# Mutating a minibinder against a STAS domain protein

The target was a STAS domain protein from a mine drainage metagenome.

Target sequence: MDYEIIVDQDSVGTLRCQGRLTLPASGGFATVSDQMKATGCRTWIVDLSGVDFIDSAGMWTLLMMRDVVMQMNGRLTLSGAAGQVAKALRLTRFDDLIGVEP

Starting binder: PSEEERRRARREMAELFRIAEMARGQLERVKREMPDIAEEIERLLRRLRRAVERARREPVTRRTVERLEEALMELFLEYILALSRAKRRRRAQ

All structures and binding effects here were computed and would need confirming by experiment.

1. Under p.Arg18Lys, predicted binding was far better, and the variant became the incumbent. Neither side chain made a lasting contact from this helix 1 position, but the binder shifted on the target. Its Gln26 gained hydrogen bonds to target Trp60 and Asp67, its Glu69 escaped the like charge of target Asp55, and its Ile19 left target Ala57. The gain probably came from this repositioning.

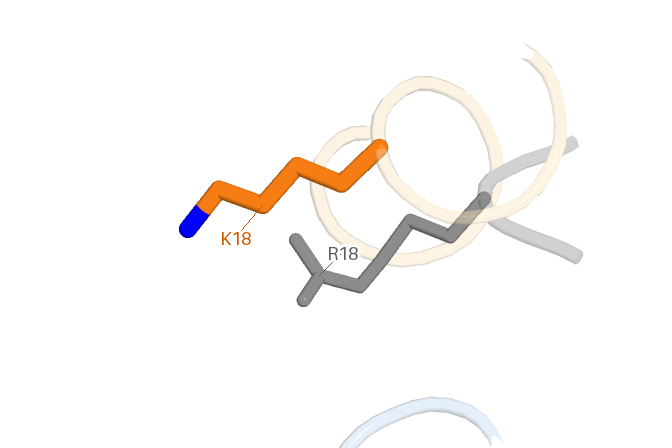
The p.Arg18Lys site, with the old side chain gray and the new one orange; target residues, blue in other close-ups, are too distant to appear. In every panel, a dashed line is a polar contact in that particular model; the text follows the consensus of the predictions, so the two can differ.

2. One would expect p.Glu12Arg + p.Met73Gln + p.Leu75Ile + p.Lys87Val to bind more tightly than the incumbent, and all were carried forward. On helix 3, Gln73 kept methionine's packing against target Asp55 and Ala57 while adding hydrogen bonds to Asp55, Ser56 and the Ser56–Ala57 backbone. Binder Val87 settled against target Asp96, to which binder Ser84 now hydrogen-bonded. Arg12 only grazed the target and Ile75 stayed clear, but no mutation could be credited alone.

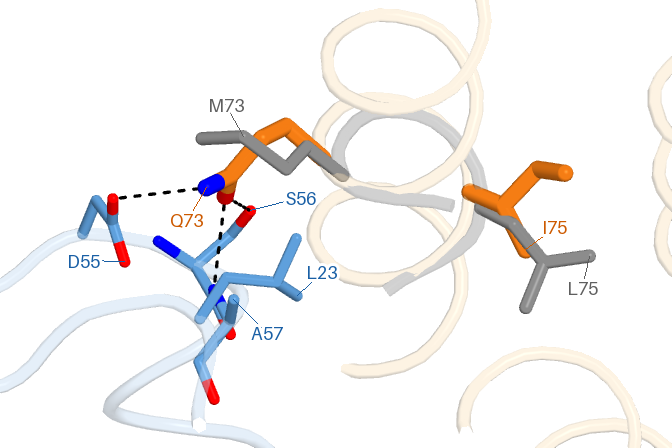
The p.Met73Gln and p.Leu75Ile sites with target Leu23, Asp55, Ser56 and Ala57.

3. With p.Lys18Glu + p.Leu83Asn + p.Ser84Thr + p.Val87Arg introduced, predicted affinity fell sharply. The binder could not be placed reliably, so its new contacts were unknown. In the incumbent, Lys18 had rested on target Ser26, Leu83 on target Leu97, and Ser84 and Val87 had engaged target Asp96. The charge reversal or the loss of a hydrophobic partner for Leu97 could have contributed.

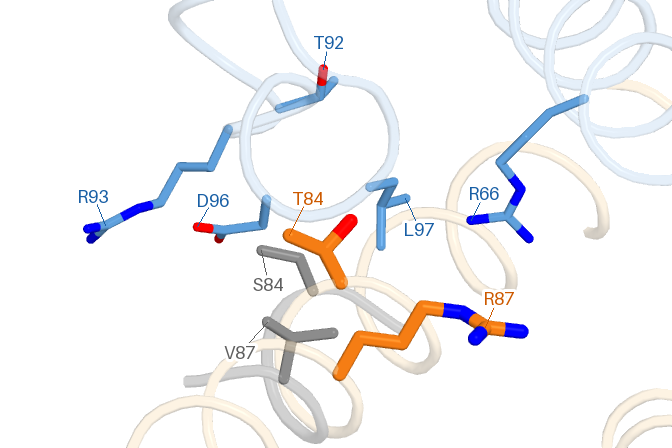
The p.Ser84Thr and p.Val87Arg sites, overlaid on the earlier pose, with target Arg66, Thr92, Arg93, Asp96 and Leu97.

4. Assuming the binder acquired p.Glu69Lys + p.Gln73Glu + p.Val87Lys, the complex was predicted to be about as stable as before, so the incumbent stayed. Lys69 still lay against target Leu23, and Lys87 against target Asp96. Glu73 kept its backbone bond to target Ser56 but lost the side-chain hydrogen bonds and brought negative charge near target Asp55. The contacts did not explain why this cost so little.

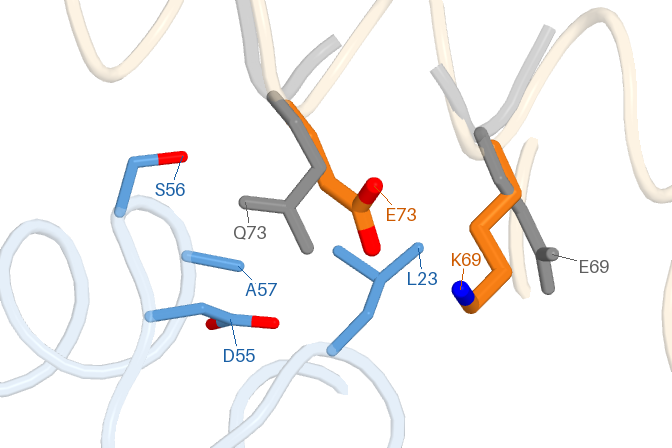
The p.Gln73Glu and p.Glu69Lys sites with target Leu23, Asp55, Ser56 and Ala57.

5. In the p.Met22Leu variant, the modelled association was about as strong as in the incumbent, which was retained. Leucine leaned on target Trp60 from helix 1 as methionine had, one hydrophobic side chain standing in for another.

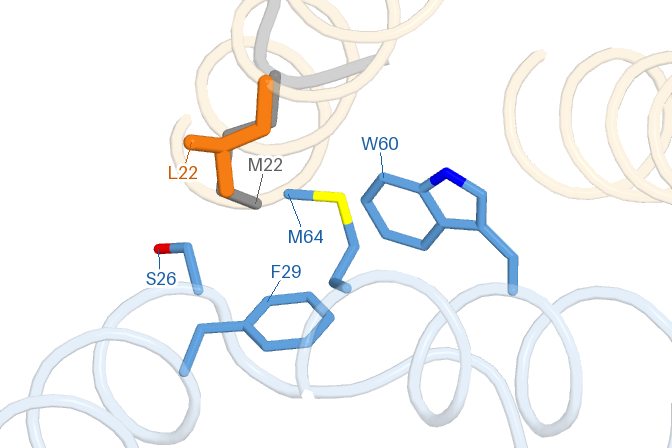
The p.Met22Leu site with target Ser26, Phe29, Trp60 and Met64.

6. Under p.Ser84Val, predicted binding was essentially unaffected, and serine stayed. Valine traded the hydrogen bond to target Asp96 for packing against target Arg93 and Leu97, while binder Leu81 and Val87 lost their contacts. The gains and losses apparently balanced.

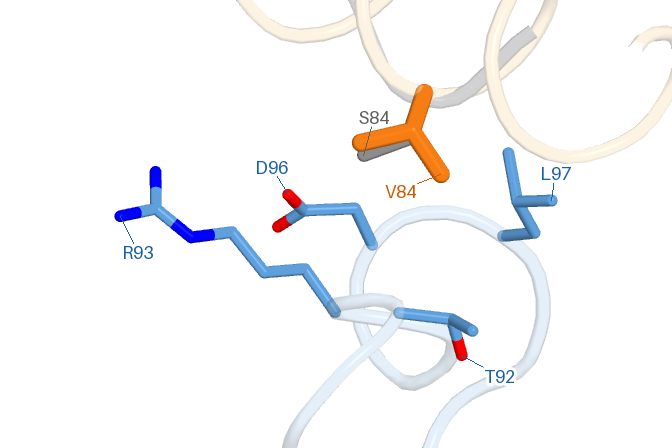
The p.Ser84Val site with target Thr92, Arg93, Asp96 and Leu97.

7. One would expect p.Gln26Met + p.Glu69Gln + p.Gln73Ile + p.Tyr79Phe to bind more weakly than the incumbent. Met26 spread over target Trp60, Leu63 and Met64 but gave up the hydrogen bond to Asp67, and Ile73 kept only its backbone bond to target Ser56. Binder Gln69 and Phe79 packed as their predecessors had. Removing both glutamine amides was the likeliest cause, though this was not isolated.

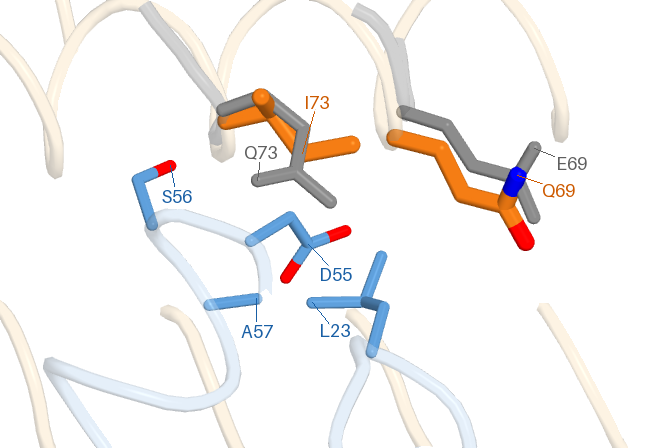
The p.Gln73Ile and p.Glu69Gln sites with target Leu23, Asp55, Ser56 and Ala57.

8. With p.Glu69Gln introduced alone, computed affinity held roughly steady, and the mutation was not kept. Glutamine met target Leu23 as glutamate and lysine had, suggesting that charge mattered little here. Binder Met22 picked up target Phe29, while binder Gln73 lost part of its network.

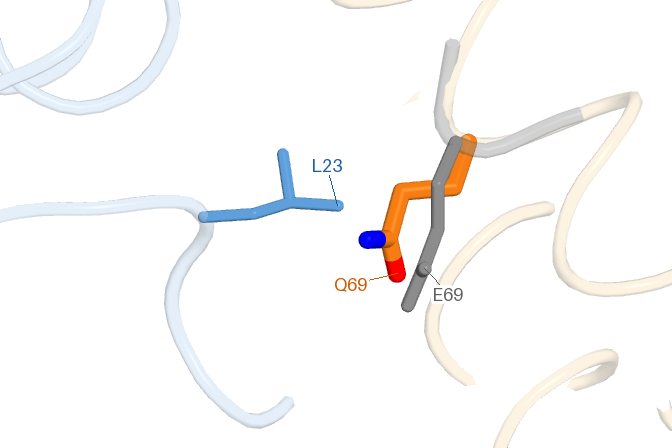
The p.Glu69Gln site with target Leu23.

9. Once the binder acquired p.Ser84Asp, the complex was predicted to be far less stable. Aspartate formed a salt bridge with target Arg93, but the hydrogen bond to target Asp96 went, along with packing by binder Gln73, Leu81 and Val87. Since valine had shed that same bond harmlessly, the trouble was probably a carboxylate placed near the acidic Asp96.

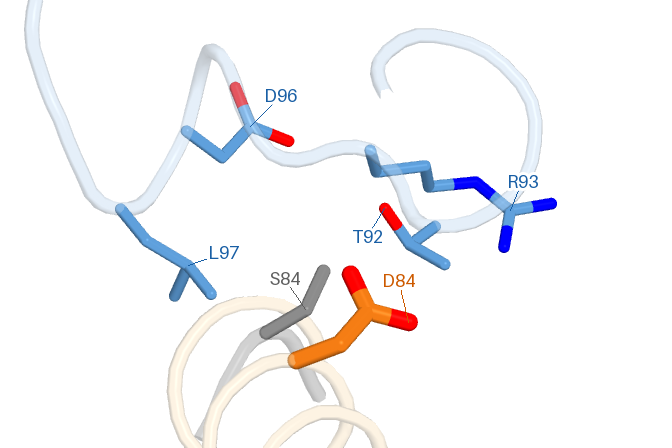
The p.Ser84Asp site with target Thr92, Arg93, Asp96 and Leu97.

10. In the p.Leu16Phe + p.Leu81Gln + p.Arg88Trp variant, predicted binding was weaker than in the incumbent. Phe16 preserved the contact with target Leu23, but Gln81 let go of target Thr92. Trp88 removed a like-charge pairing with target Arg93 yet only brushed that residue and Asp96, and binder Ser84 lost its hydrogen bond. This end of helix 3 seemed to have loosened.

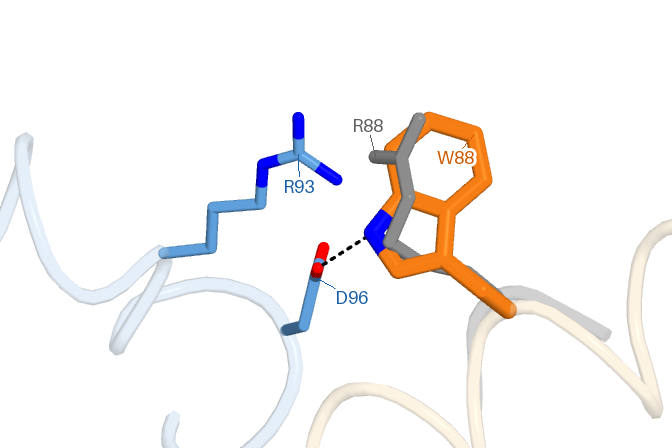
The p.Arg88Trp site with target Arg93 and Asp96.

11. Under p.Met22Ile, modelled binding was about the same, and the incumbent stood. Isoleucine sat against target Trp60 like methionine and leucine, so the position appeared tolerant of different aliphatic shapes.

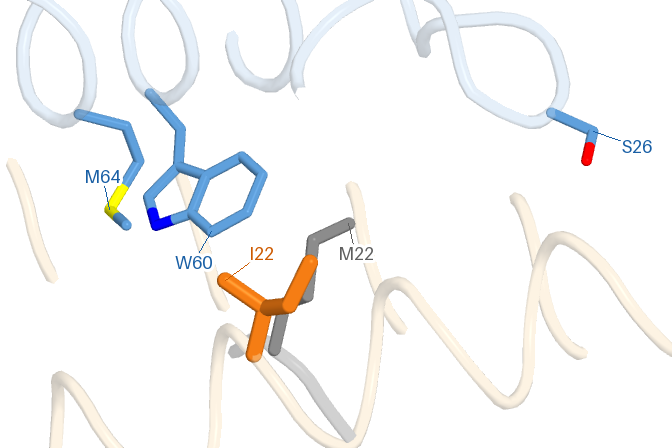
The p.Met22Ile site with target Ser26, Trp60 and Met64.

12. One would expect p.Glu15Asn + p.Met22Leu + p.Leu27Phe to bind more tightly, and it became the incumbent. Where Glu15 had rested on target Ala25, the shorter, neutral Asn15 hydrogen-bonded to the target's loop backbone at Pro24 and Ser26. Leu22 reached target Met64 as well as Trp60, binder Tyr79 gained target Leu63, and Phe27 made no persistent contact. Because p.Met22Leu alone had been neutral, Asn15 was a plausible contributor, although an indirect or joint effect of the others remained possible.

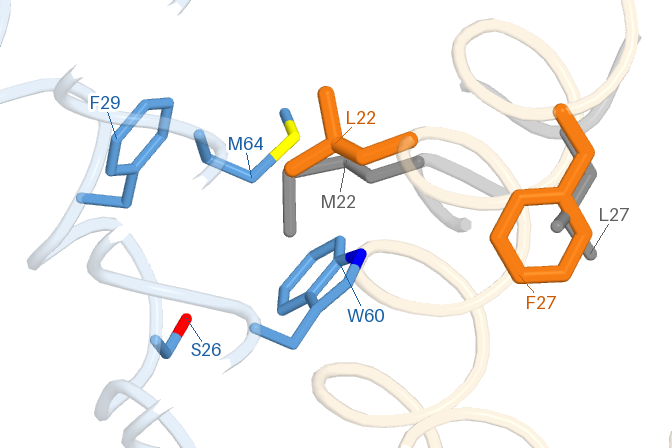
The p.Met22Leu and p.Leu27Phe sites with target Ser26, Phe29, Trp60 and Met64.

13. With p.Arg29Gln introduced, predicted affinity hardly moved, and arginine was retained. This helix 1 residue had only skimmed target Asp67, so glutamine presumably gave up little by losing touch.

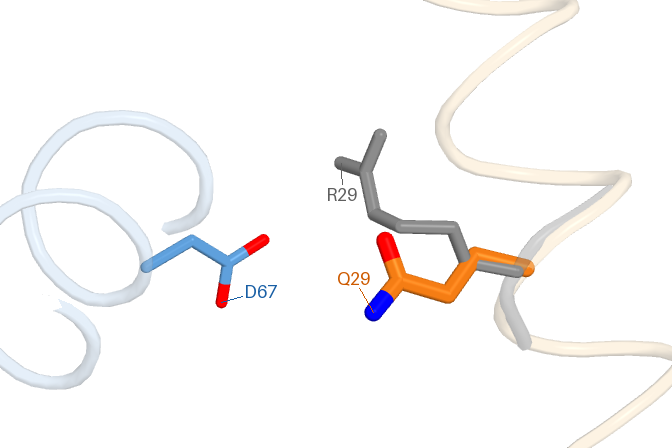
The p.Arg29Gln site with target Asp67.

14. When the new incumbent acquired p.Ser84Val, the modelled complex was about as stable as before, and serine again stayed. The hydrogen bond to target Asp96 gave way to packing on target Arg93 and Leu97, and binder Leu81 left target Thr92, much the same trade as earlier.

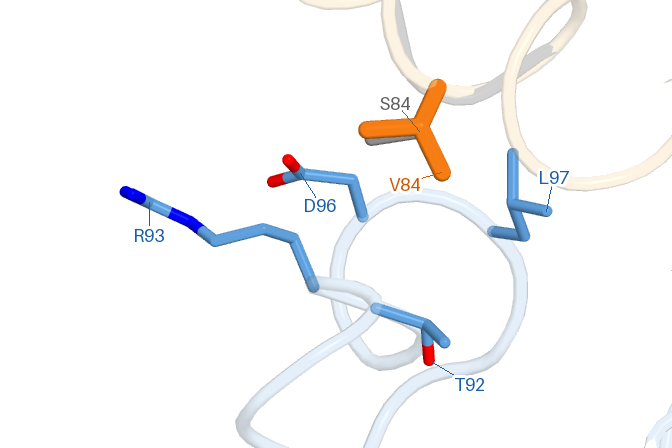
The p.Ser84Val site with target Thr92, Arg93, Asp96 and Leu97.

15. In the p.Gln73Lys + p.Ile80Asn + p.Ser84Leu variant, the predicted association was far weaker than in the incumbent. Lys73 lay on target Leu23 and abandoned glutamine's side-chain hydrogen bonds. Ile80 had packed against target Ser56, Met59 and Phe94; Asn80 instead bonded to the Ser56 backbone and lay against target Trp60 and Leu63. Leu84 exchanged serine's hydrogen bond for packing on target Asp96 and Leu97. A polar amide in hydrophobic surroundings at position 80 was a reasonable suspect, though several neighboring contacts also rearranged.

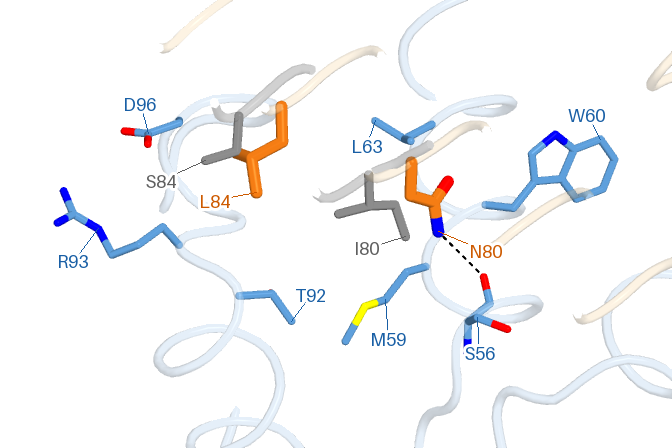
The p.Ile80Asn and p.Ser84Leu sites with target Ser56, Met59, Trp60, Leu63, Thr92, Arg93 and Asp96.

16. Under p.Asn15Gln + p.Gln26Lys + p.Leu81Asp + p.Val87Leu, computed binding was far worse. Gln15, a methylene longer than asparagine, lost the bonds to the target's loop backbone. Lys26 formed a salt bridge with target Asp67 but no longer hydrogen-bonded to Trp60. Asp81 lost target Thr92, and Leu87 moved from target Asp96 to Leu97. With both helices disturbed, the blame could not be apportioned.

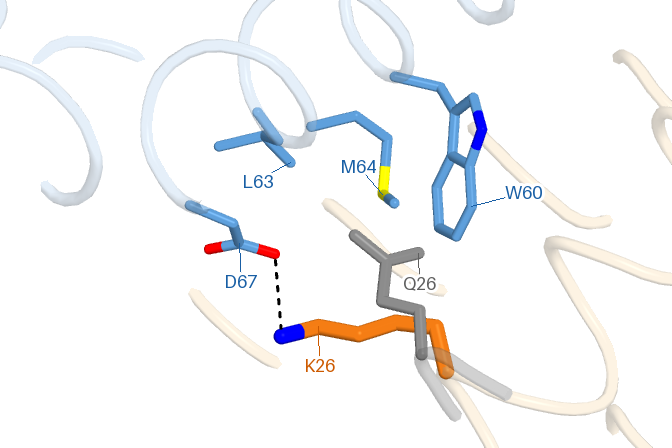
The p.Gln26Lys site with target Trp60, Leu63, Met64 and Asp67.

17. One would expect p.Leu81Ile to bind about as tightly as the incumbent, which remained in place. Isoleucine lost the contact with target Thr92, and binder Gln73 stopped packing against target Ala57. Losing Thr92 was therefore unlikely to explain, by itself, the earlier declines involving position 81.

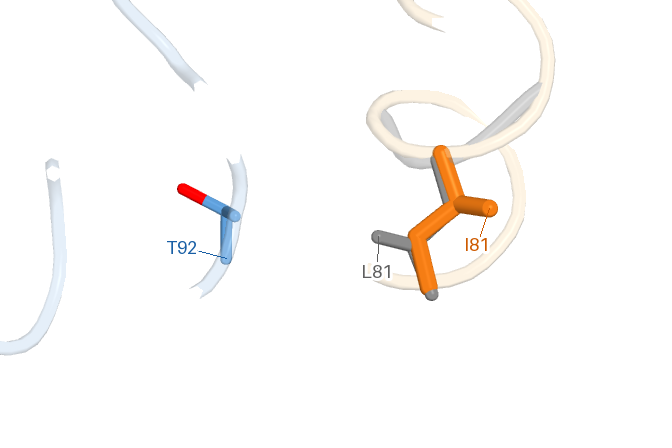
The p.Leu81Ile site with target Thr92.

18. With p.Ile19Val introduced, predicted affinity held about level, and isoleucine was kept. The smaller valine still met target Pro24 and Trp60 but no longer reached Leu23. Binder Leu16, a helical turn away, took up that contact and perhaps compensated.

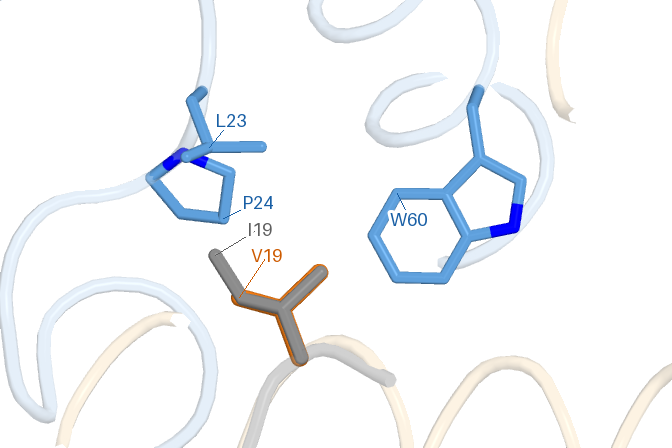
The p.Ile19Val site with target Leu23, Pro24 and Trp60.

19. Assuming the binder acquired p.Leu16Ala + p.Leu22Tyr + p.Gln26Leu, the complex was expected to be less stable. Ala16 lost a glancing contact with target Leu23, while Tyr22 added target Phe29. Leu26 stayed on target Trp60 but left Met64 and could not hydrogen-bond to Trp60 or Asp67; binder Asn15 and Gln73 also lost some packing. As in variant 7, a hydrophobic residue at position 26 accompanied a decline, suggesting that the amide mattered.

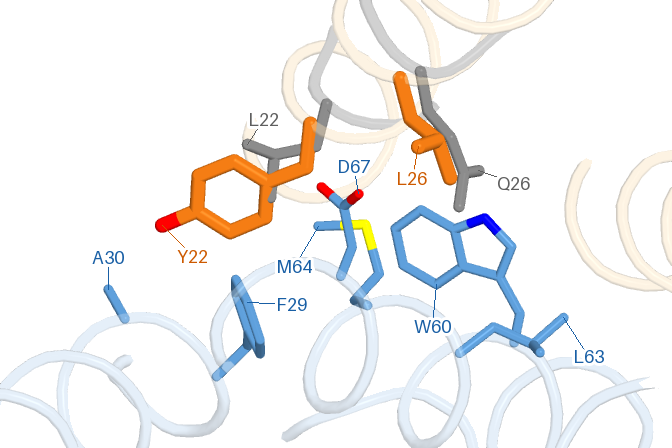
The p.Leu22Tyr and p.Gln26Leu sites with target Phe29, Ala30, Trp60, Leu63, Met64 and Asp67.

The best design overall was variant 12, which had a confidently modelled interface and was predicted to bind far better than the start. It carried p.Glu12Arg + p.Glu15Asn + p.Arg18Lys + p.Met22Leu + p.Leu27Phe + p.Met73Gln + p.Leu75Ile + p.Lys87Val.

Final binder: PSEEERRRARRRMANLFKIAELARGQFERVKREMPDIAEEIERLLRRLRRAVERARREPVTRRTVERLEEALQEIFLEYILALSRAVRRRRAQ

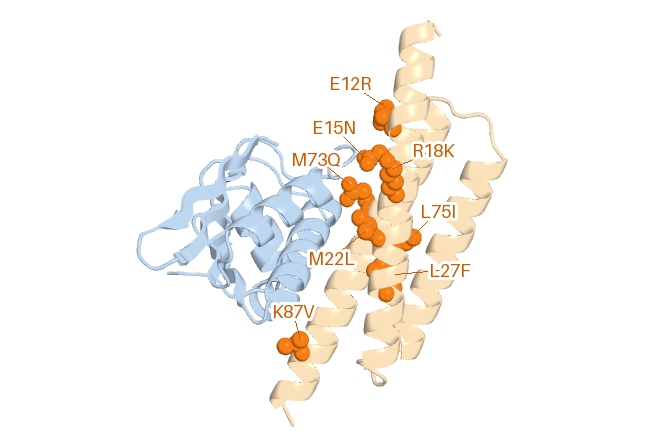
The final complex, with the target pale blue, the binder pale orange and side chains that differ from the start as orange spheres.

The predictions favored a binder whose helices 1 and 3 surrounded target Trp60 with hydrophobic side chains: aliphatic residues at 19 and 22, the small Ala23, and the aromatic Phe76 and Tyr79. Binder Ile80 extended this surface to target Met59 and Phe94, and binder Leu83 to target Leu97. Lysine was strongly preferred to arginine at binder position 18, apparently through the overall pose.

Around that core, the models favored neutral hydrogen-bonding residues: Asn15 for the target's Pro24–Ser26 backbone, Gln26 for target Trp60 and Asp67, and Gln73 for target Asp55–Ala57. None was mutated alone, and glutamate at 73 was tolerated in one combination. Near target Asp96, serine or valine served at binder position 84, while binder Arg88 and Arg91 supplied salt bridges. The clearest thing to avoid was aspartate at 84; combined mutations also argued, less directly, against a polar residue at 80 and against replacing Gln26.